# Editing a helical minibinder against histidinol-phosphatase

The target was a bacterial histidinol-phosphatase.

Target sequence: MLPEVEQRLFIAQQLAAVSGEILIQYFRRSHLQGGTKIDQVSAIVTQADEEAEQAMVDLIQAQFPQDGVIREEGKNIAGKSGYTWVLDPIDGTSSFVRGLPIFATLIGLVDADMRPVLGIAHQPISGDRWQGVQGEQSNVNGIPLVNPYKASEINLTAACIVSTTPLMFTTPVQQQKMADIYRQCQRTAFGGDCFNYLSAASGWTAMPLVIVEADLNFYDFCALIPILTGANYCFTDWQGKELTPESTEVVASPNPKLHSEILAFLQ

Starting binder sequence: MDYRELYKIYFKIKKKVLNIFIKLYNKIFKRISDSGGSSDSSGIRILQKLFNIFMRISRRIRLALYRLRYR

The two are predicted to dock like this:
Amino acid sequence: MLPEVEQRLFIAQQLAAVSGEILIQYFRRSHLQGGTKIDQVSAIVTQADEEAEQAMVDLIQAQFPQDGVIREEGKNIAGKSGYTWVLDPIDGTSSFVRGLPIFATLIGLVDADMRPVLGIAHQPISGDRWQGVQGEQSNVNGIPLVNPYKASEINLTAACIVSTTPLMFTTPVQQQKMADIYRQCQRTAFGGDCFNYLSAASGWTAMPLVIVEADLNFYDFCALIPILTGANYCFTDWQGKELTPESTEVVASPNPKLHSEILAFLQ
Amino acid sequence: MDYRELYKIYFKIKKKVLNIFIKLYNKIFKRISDSGGSSDSSGIRILQKLFNIFMRISRRIRLALYRLRYR
């Protein structure tokens, strides 16, 4: 690990901590206020997201004033160091508003070529913190991630096809590709946002997941790239190419065999 | 003392401790940088272990406070 990346990794853990403390204050807040109106709940989530993002940006600017920032809410910050932070304070907003503790703060760091060099995912309710560093084995809370399906001979028909929502497939072409996949699989599930990737990469699932998603922004998957690749997951666009900041369609599989099978439908 | 007052005390202490970790890390990293990057990084590994222990303890306290939120 480069010293510059190691220095930033420690600060990334601090970013997760400060974001988590803010999100905990807002999570399930309607319960405390007794009968919060729908408009007020939406405003609380927006405020939580903005406050957590700003706290992370402030810490980055204090520690690395020459680093860039790509963020969901505010203006991006151009940097001069060759490092750029990619922030998503609440990945899984729908889970957050439903009071489900499967949202996460996603913190990515990219180099001058916009390639992810580290990623942090933090679930502040459970305290679970995933860490991926390019070229290194990923971990959760310091425990190495082990992929139980790395050498699996299970076919796509026996895997579970997972997406956050069927509504993310917005074009007729995407919808037809997904219909073709569903005719081949015996199981599908919806929901889970980034937690689908984290649970799968952690070896926590009782069956292989193949995660297919569309209509994403870079901050939705940037941090997941080093986490998943450091767990021996395949994680590409729908053409099997390396993910870039312009990618909007992604697919994750536990091994090259399943990845090749799903790509035959998505390409 | 209600849970909101306990949360404020918890946040204040946690923020102070996090700032201490950042300051210690910056001092250790500056010493390594000033030596041309060839220094032993054992101080960073120890600080990382202590940070992880602190975060585990903090999470347990946070979970206890979170449960009081419903009472």

All structures and outcomes described here were computed rather than measured, and real binding may differ.

## Round 1: Tyr3 to Phe

Changing binder Tyr3 to Phe was predicted to be detrimental to binding relative to the starting design, which served as the first template. Tyr3, near the start of helix 1, had rested against target Leu32. Phe kept the ring and lacked only the hydroxyl, yet the variant could not be placed on the target with confidence. The contact with Leu32 did not explain this, since either ring could have made it. The template kept Tyr3.

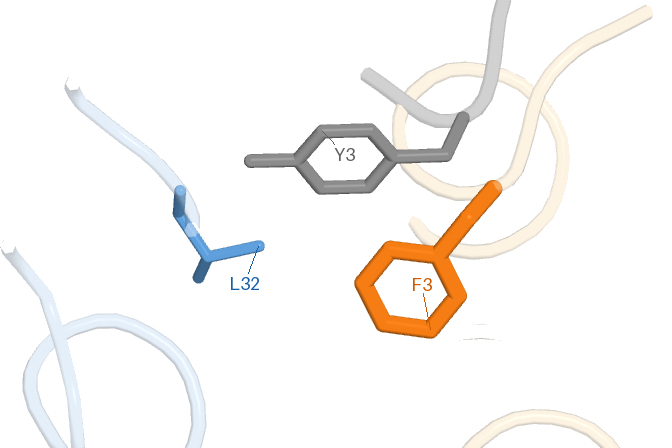
Binder Tyr3 to Phe beside target Leu32, with the old side chain in gray, the new one in orange and the target residue in blue. In every panel, a dashed line is a polar contact in that particular model; the description keeps to bonds found in a majority of the models.

## Round 2: Tyr70 to His

Compared with the template, Tyr70 to His was predicted to reduce affinity. At the end of helix 2, binder Tyr70 had lain against target His31, whereas the variant had no reliable binding geometry. The smaller, more polar ring may have been a poorer packing partner. The edit was dropped.

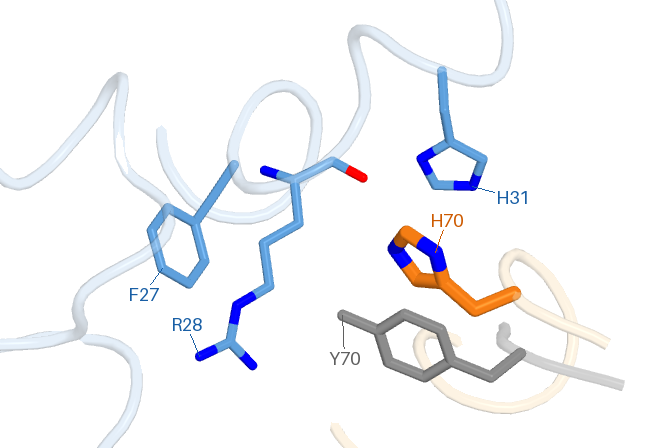
Binder Tyr70 to His, with target Phe27, Arg28 and His31.

## Round 3: Arg69 to Lys

With Arg69 to Lys, the binder's modelled grip on the target loosened. Arg69, late in helix 2, had donated hydrogen bonds to the backbone of target Phe27 and Arg28 while leaning on Arg28 and Leu32. The placement of the Lys variant was uncertain. Because Lys preserved the positive charge, the likelier loss was the longer reach of Arg and its flat guanidinium group, which can engage several carbonyls at once. Arg69 stayed.

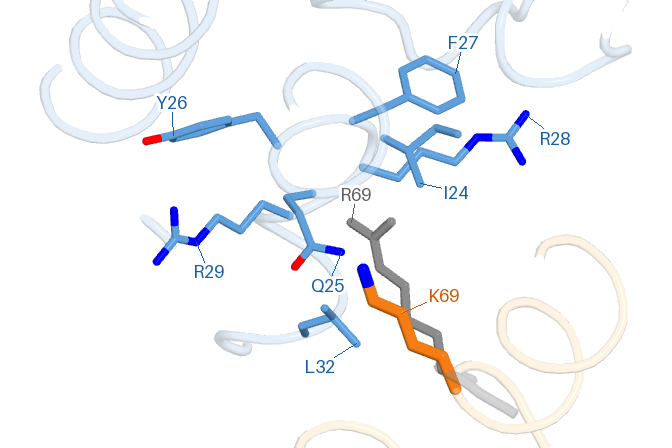
Binder Arg69 to Lys, overlaid on the template's pose, with target residues including Phe27, Arg28 and Leu32.

## Round 4: Tyr66 to Gly

The Tyr66 to Gly variant was expected to bind less tightly than the template. Binder Tyr66, in helix 2, had formed a hydrogen bond with target Arg28, and without it no well-defined complex emerged. Gly removes the side chain and also tends to destabilize helices, so either effect could have been responsible. The template was unchanged.

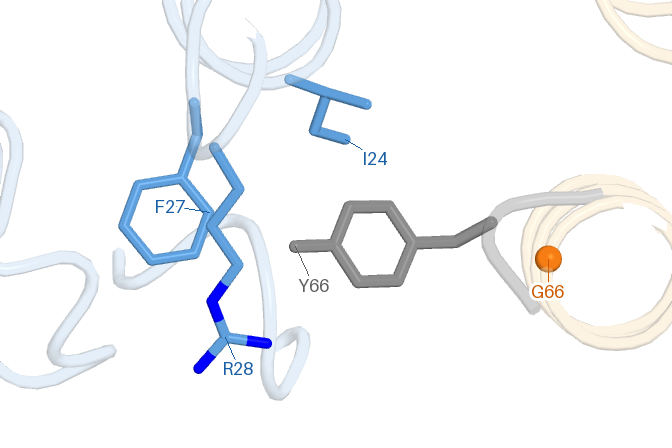
Binder Tyr66 to Gly near target Ile24, Phe27 and Arg28.

## Round 5: Leu47 to Phe

The Leu47 to Phe edit hurt predicted binding. Leu47, in binder helix 2, had packed against target Phe10. Two aromatic rings can pair well, but this variant found no convincing fit on the target, perhaps because the larger, stiffer ring did not suit the space that Leu had occupied. Leu47 was retained.

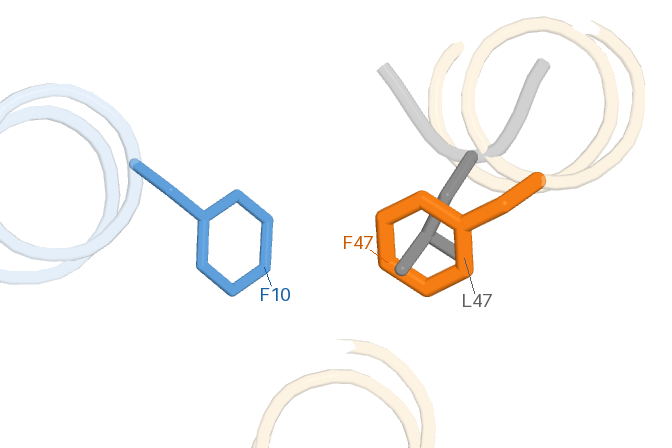
Binder Leu47 to Phe next to target Phe10.

## Round 6: Tyr25 to Leu

Tyr25 to Leu was, by the prediction, likely detrimental to binding relative to the template. Binder Tyr25 in helix 1 had done two jobs, hydrogen bonding to the backbone of target Glu6 and Gln7 and packing against Gln7 and Phe10. Leu offered neither a hydroxyl nor a flat ring, and its contacts could not be established. Either loss may have mattered, and the edit was set aside.

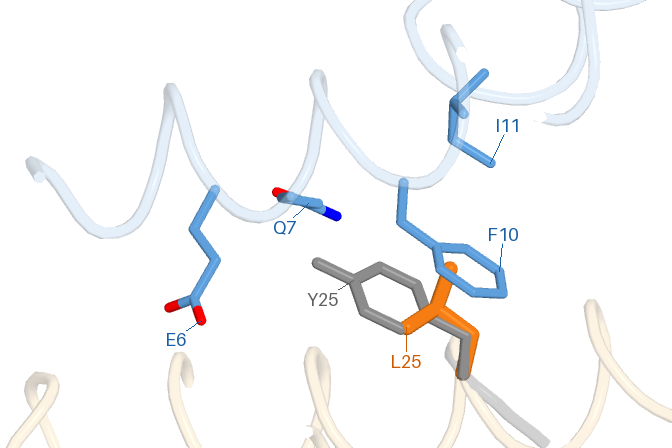
Binder Tyr25 to Leu, overlaid on the template's pose, with target Glu6, Gln7, Phe10 and Ile11.

## Round 7: Tyr3 to Leu

Tyr3 to Leu was predicted to lower affinity compared with the template. Leu might have seemed a natural partner for target Leu32, which binder Tyr3 had touched, but the resulting complex was poorly defined. Both Phe and Leu lacked the hydroxyl, suggesting that a hydrophobic side chain alone was insufficient here. Tyr3 again remained.

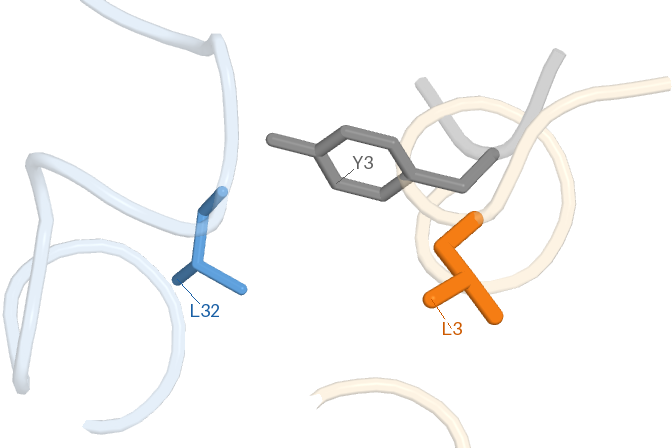
Binder Tyr3 to Leu beside target Leu32.

## Round 8: Tyr70 to Trp

The computed grip of the Tyr70 to Trp variant was looser than the template's. The packing of binder Tyr70 against target His31 gave way to an uncertain arrangement. With both a smaller and a larger ring disfavored, the position seemed to depend on the particular shape or hydroxyl of Tyr, although that single contact did not reveal why. Trp was not carried forward.

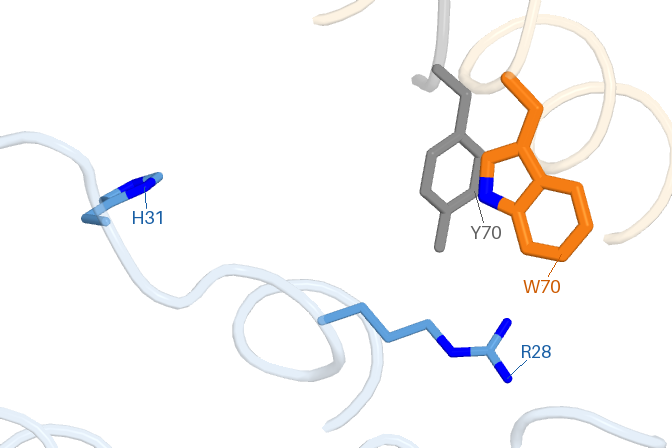
Binder Tyr70 to Trp, with target Arg28 and His31.

## Round 9: Phe21 to Tyr

The Phe21 to Tyr variant was predicted to hold the target less tightly than the template did. Binder Phe21, in helix 1, had only grazed target Phe10 and Gln14, yet adding a hydroxyl left the binder's position in doubt. Such light contacts offered no clear explanation. The template kept Phe21.

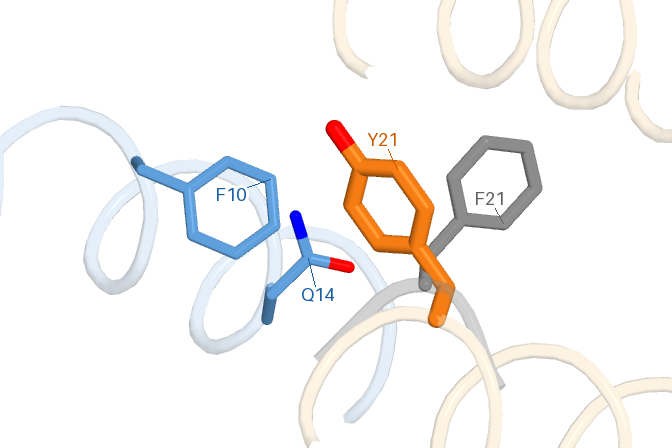
Binder Phe21 to Tyr near target Phe10 and Gln14.

## Round 10: Phe51 to Tyr

Changing Phe51 to Tyr hurt modelled binding. From helix 2, binder Phe51 had nestled against target Phe10, Gln13 and Gln14, while Tyr gave no trustworthy arrangement. A hydroxyl in a packed site needs both room and a hydrogen-bond partner to replace the water it sheds, and it may have lacked one of these here. The edit was discarded.

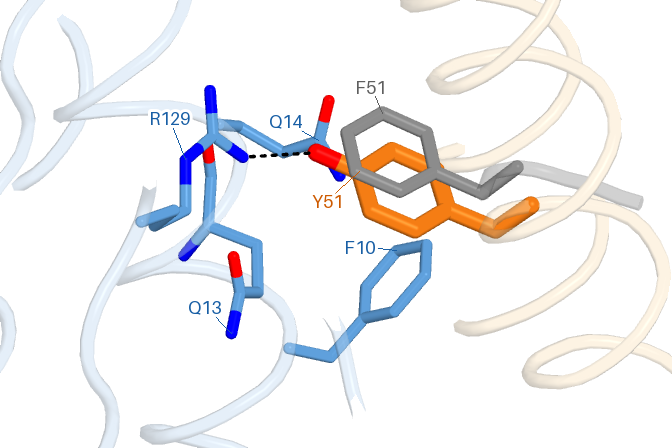
Binder Phe51 to Tyr among target Phe10, Gln13, Gln14 and Arg129.

## Round 11: Arg69 to Val

Relative to the template, Arg69 to Val was expected to be detrimental to binding. The short, nonpolar side chain could not reproduce the hydrogen bonds from binder Arg69 to the backbone of target Phe27 and Arg28, and the variant was not reliably positioned. Together with the Lys result, this pointed to a need for the reach and bonding pattern of Arg, which stayed in the template.

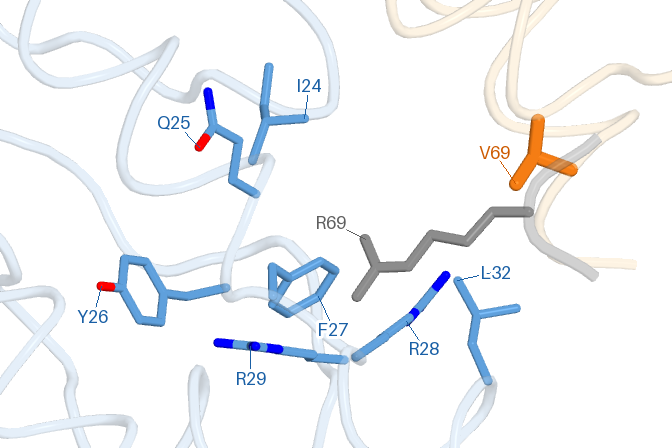
Binder Arg69 to Val, with target residues Ile24 through Arg29 and Leu32.

## Round 12: Ile22 to Ser

Compared with the template, Ile22 to Ser was predicted to weaken affinity. Binder Ile22, in helix 1, had sat against target Gln14 and Leu59. Where the Ser variant would sit was unclear, but a small polar side chain probably could not replace that nonpolar bulk. Ile22 was kept.

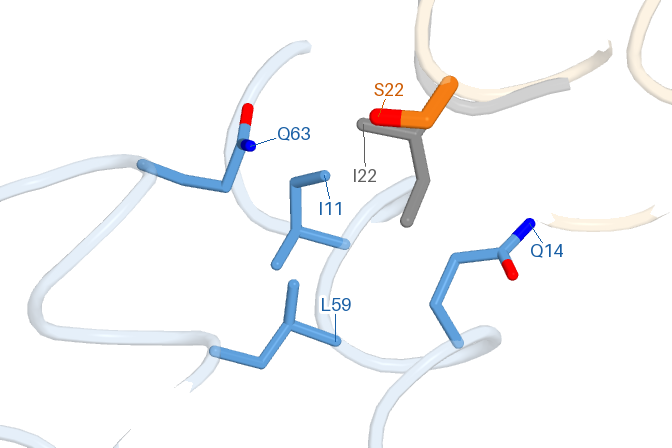
Binder Ile22 to Ser, overlaid on the template's pose, with target Ile11, Gln14, Leu59 and Gln63.

## Round 13: Arg59 to Phe

With Arg59 to Phe, the binder's predicted grip on the target tightened greatly. Arg59, in helix 2, had hydrogen bonded to the backbone of target Ser126 and lain along Ser126 and Gly127. Phe gave up the hydrogen bond but covered both residues and also reached target Ile125. This uncharged stretch plausibly suited a flat hydrophobic ring better than a charged group that is costly to pull out of water.

Contacts shifted elsewhere too. Binder Tyr3 gained a hydrogen bond to target Gln25, binder Phe21 settled against target Phe10, and binder Tyr66 met target Ile24, while binder Leu18 lost touch with target Ala17. Some of the benefit may therefore have come from a reseating of both helices. This variant became the template.

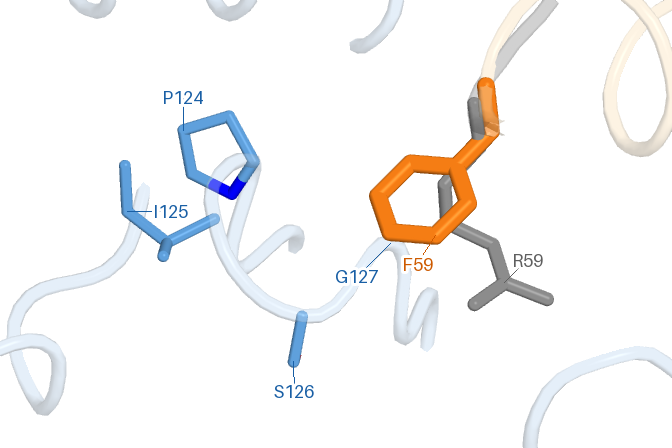
Binder Arg59 to Phe beside target Pro124, Ile125, Ser126 and Gly127.

## Round 14: Tyr7 to Phe

The Tyr7 to Phe variant was expected to bind far less tightly than the new template. In helix 1, binder Tyr7 had hydrogen bonded to both the backbone and the side chain of target Glu21, with its ring against target Ile24 and Gln25. Phe could make neither bond, and no dependable complex was obtained. The hydroxyl thus appeared to be an important anchor, and the template retained it.

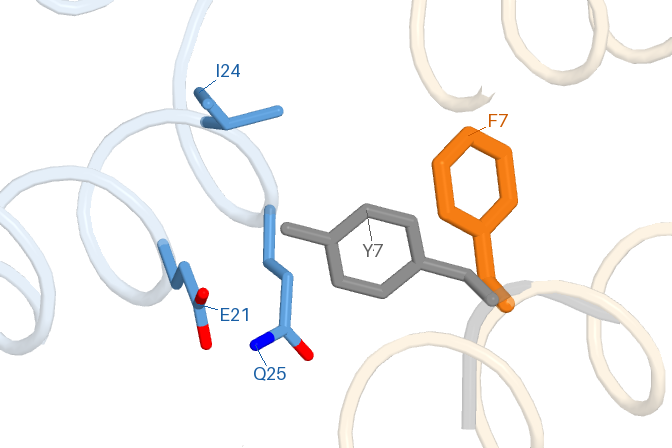
Binder Tyr7 to Phe, with target Glu21, Ile24 and Gln25.

## Round 15: Arg4 to Asp

The Arg4 to Asp edit helped predicted binding. Binder Arg4, early in helix 1, had made no consistent contact, whereas Asp4 formed a salt bridge with target Arg29. Binder Phe11 also gained packing against target Ile22. Reversing the charge probably helped by giving a positive target residue a complementary partner in place of a like charge. Asp4 joined Phe59 in the template.

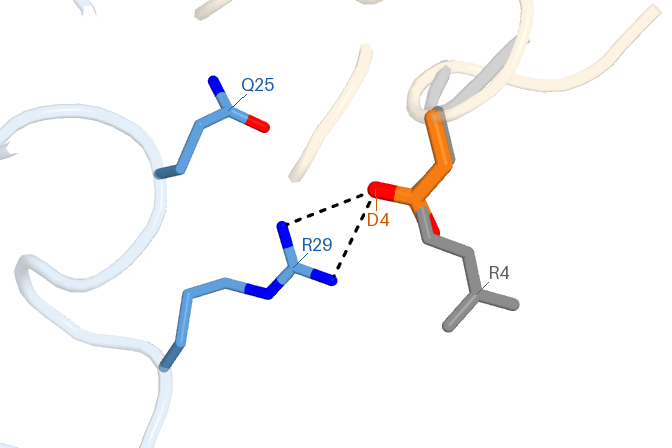
Binder Arg4 to Asp near target Gln25 and Arg29.

## Round 16: Tyr7 to Phe

Tyr7 to Phe, now made on the template carrying Asp4, was predicted to be highly detrimental to binding. Binder Tyr7 had held the backbone and side chain of target Glu21 by hydrogen bonds and had packed against Glu21, Ile24 and Gln25. Phe7 kept no lasting contact at all.

The disruption spread along helix 1. Binder Tyr3 and Tyr10 lost their hydrogen bonds to target Gln25 and Glu21, respectively, and binder Asp4 lost its salt bridge to target Arg29. New packing of binder Phe11 against target Ile24 and Gln25, and of binder Leu18 against target Ala17, did not compensate. The Tyr7 hydroxyl seemed to position this end of the helix for its neighbors' polar contacts. The edit was dropped.

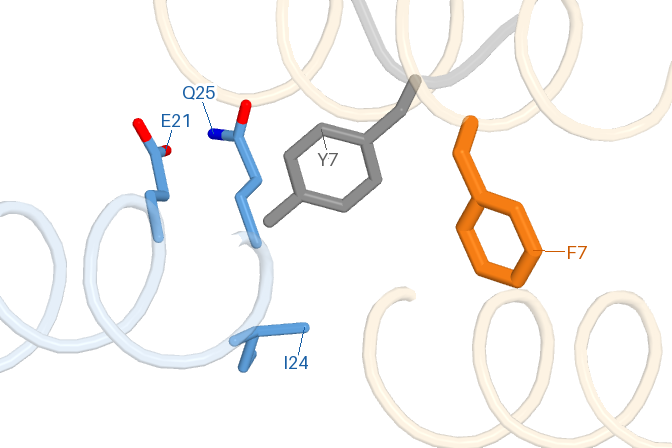
Binder Tyr7 to Phe beside target Glu21, Ile24 and Gln25.

## The resulting design

The best design carried Arg59 to Phe and Arg4 to Asp. It was predicted to bind far better than the starting design, and its interface was modelled with confidence.

Final binder sequence: MDYDELYKIYFKIKKKVLNIFIKLYNKIFKRISDSGGSSDSSGIRILQKLFNIFMRISFRIRLALYRLRYR

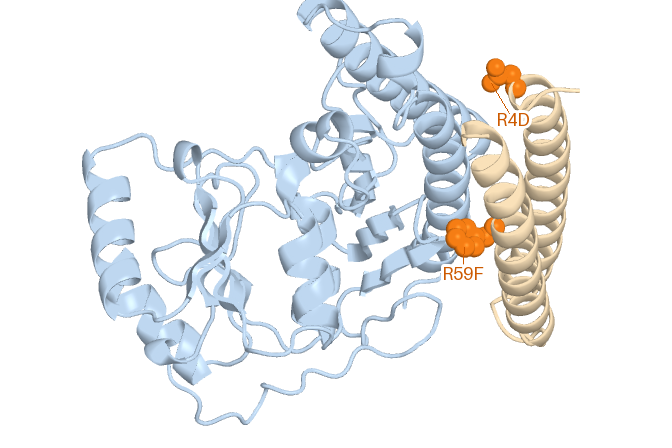
The whole final complex, with the target in pale blue, the binder in pale orange and the changed side chains, Asp4 and Phe59, as orange spheres.

## What the target wanted from a binder

The predictions favored a hydrophobic ring at binder position 59, where Phe covered target Ile125, Ser126 and Gly127, and a negative charge at position 4, where Asp paired with target Arg29. They strongly favored Tyr at position 7, with its hydroxyl bonded to target Glu21. That glutamate was a polar hub, also accepting a hydrogen bond from binder Tyr10 and forming salt bridges with binder Lys14 and Arg62, although those three positions were never edited.

Around target Phe10 and Gln14, the predictions favored keeping the binder's largely hydrophobic cluster: Phe at 21 and 51, Ile at 22, Leu at 47, and Tyr at 25, which also bonded to the target backbone. Along the target stretch from Ile24 to Leu32, they favored Tyr at binder positions 3, 66 and 70, and Arg at 69 to reach backbone carbonyls.

The edits to avoid included several that looked conservative: removing the hydroxyl from binder Tyr7 or Tyr3, adding one to Phe21 or Phe51, and changing Arg69 to Lys. Smaller side chains at 22, 25 and 66, a bulkier one at 47 and the other rings tried at 70 were also predicted to weaken binding.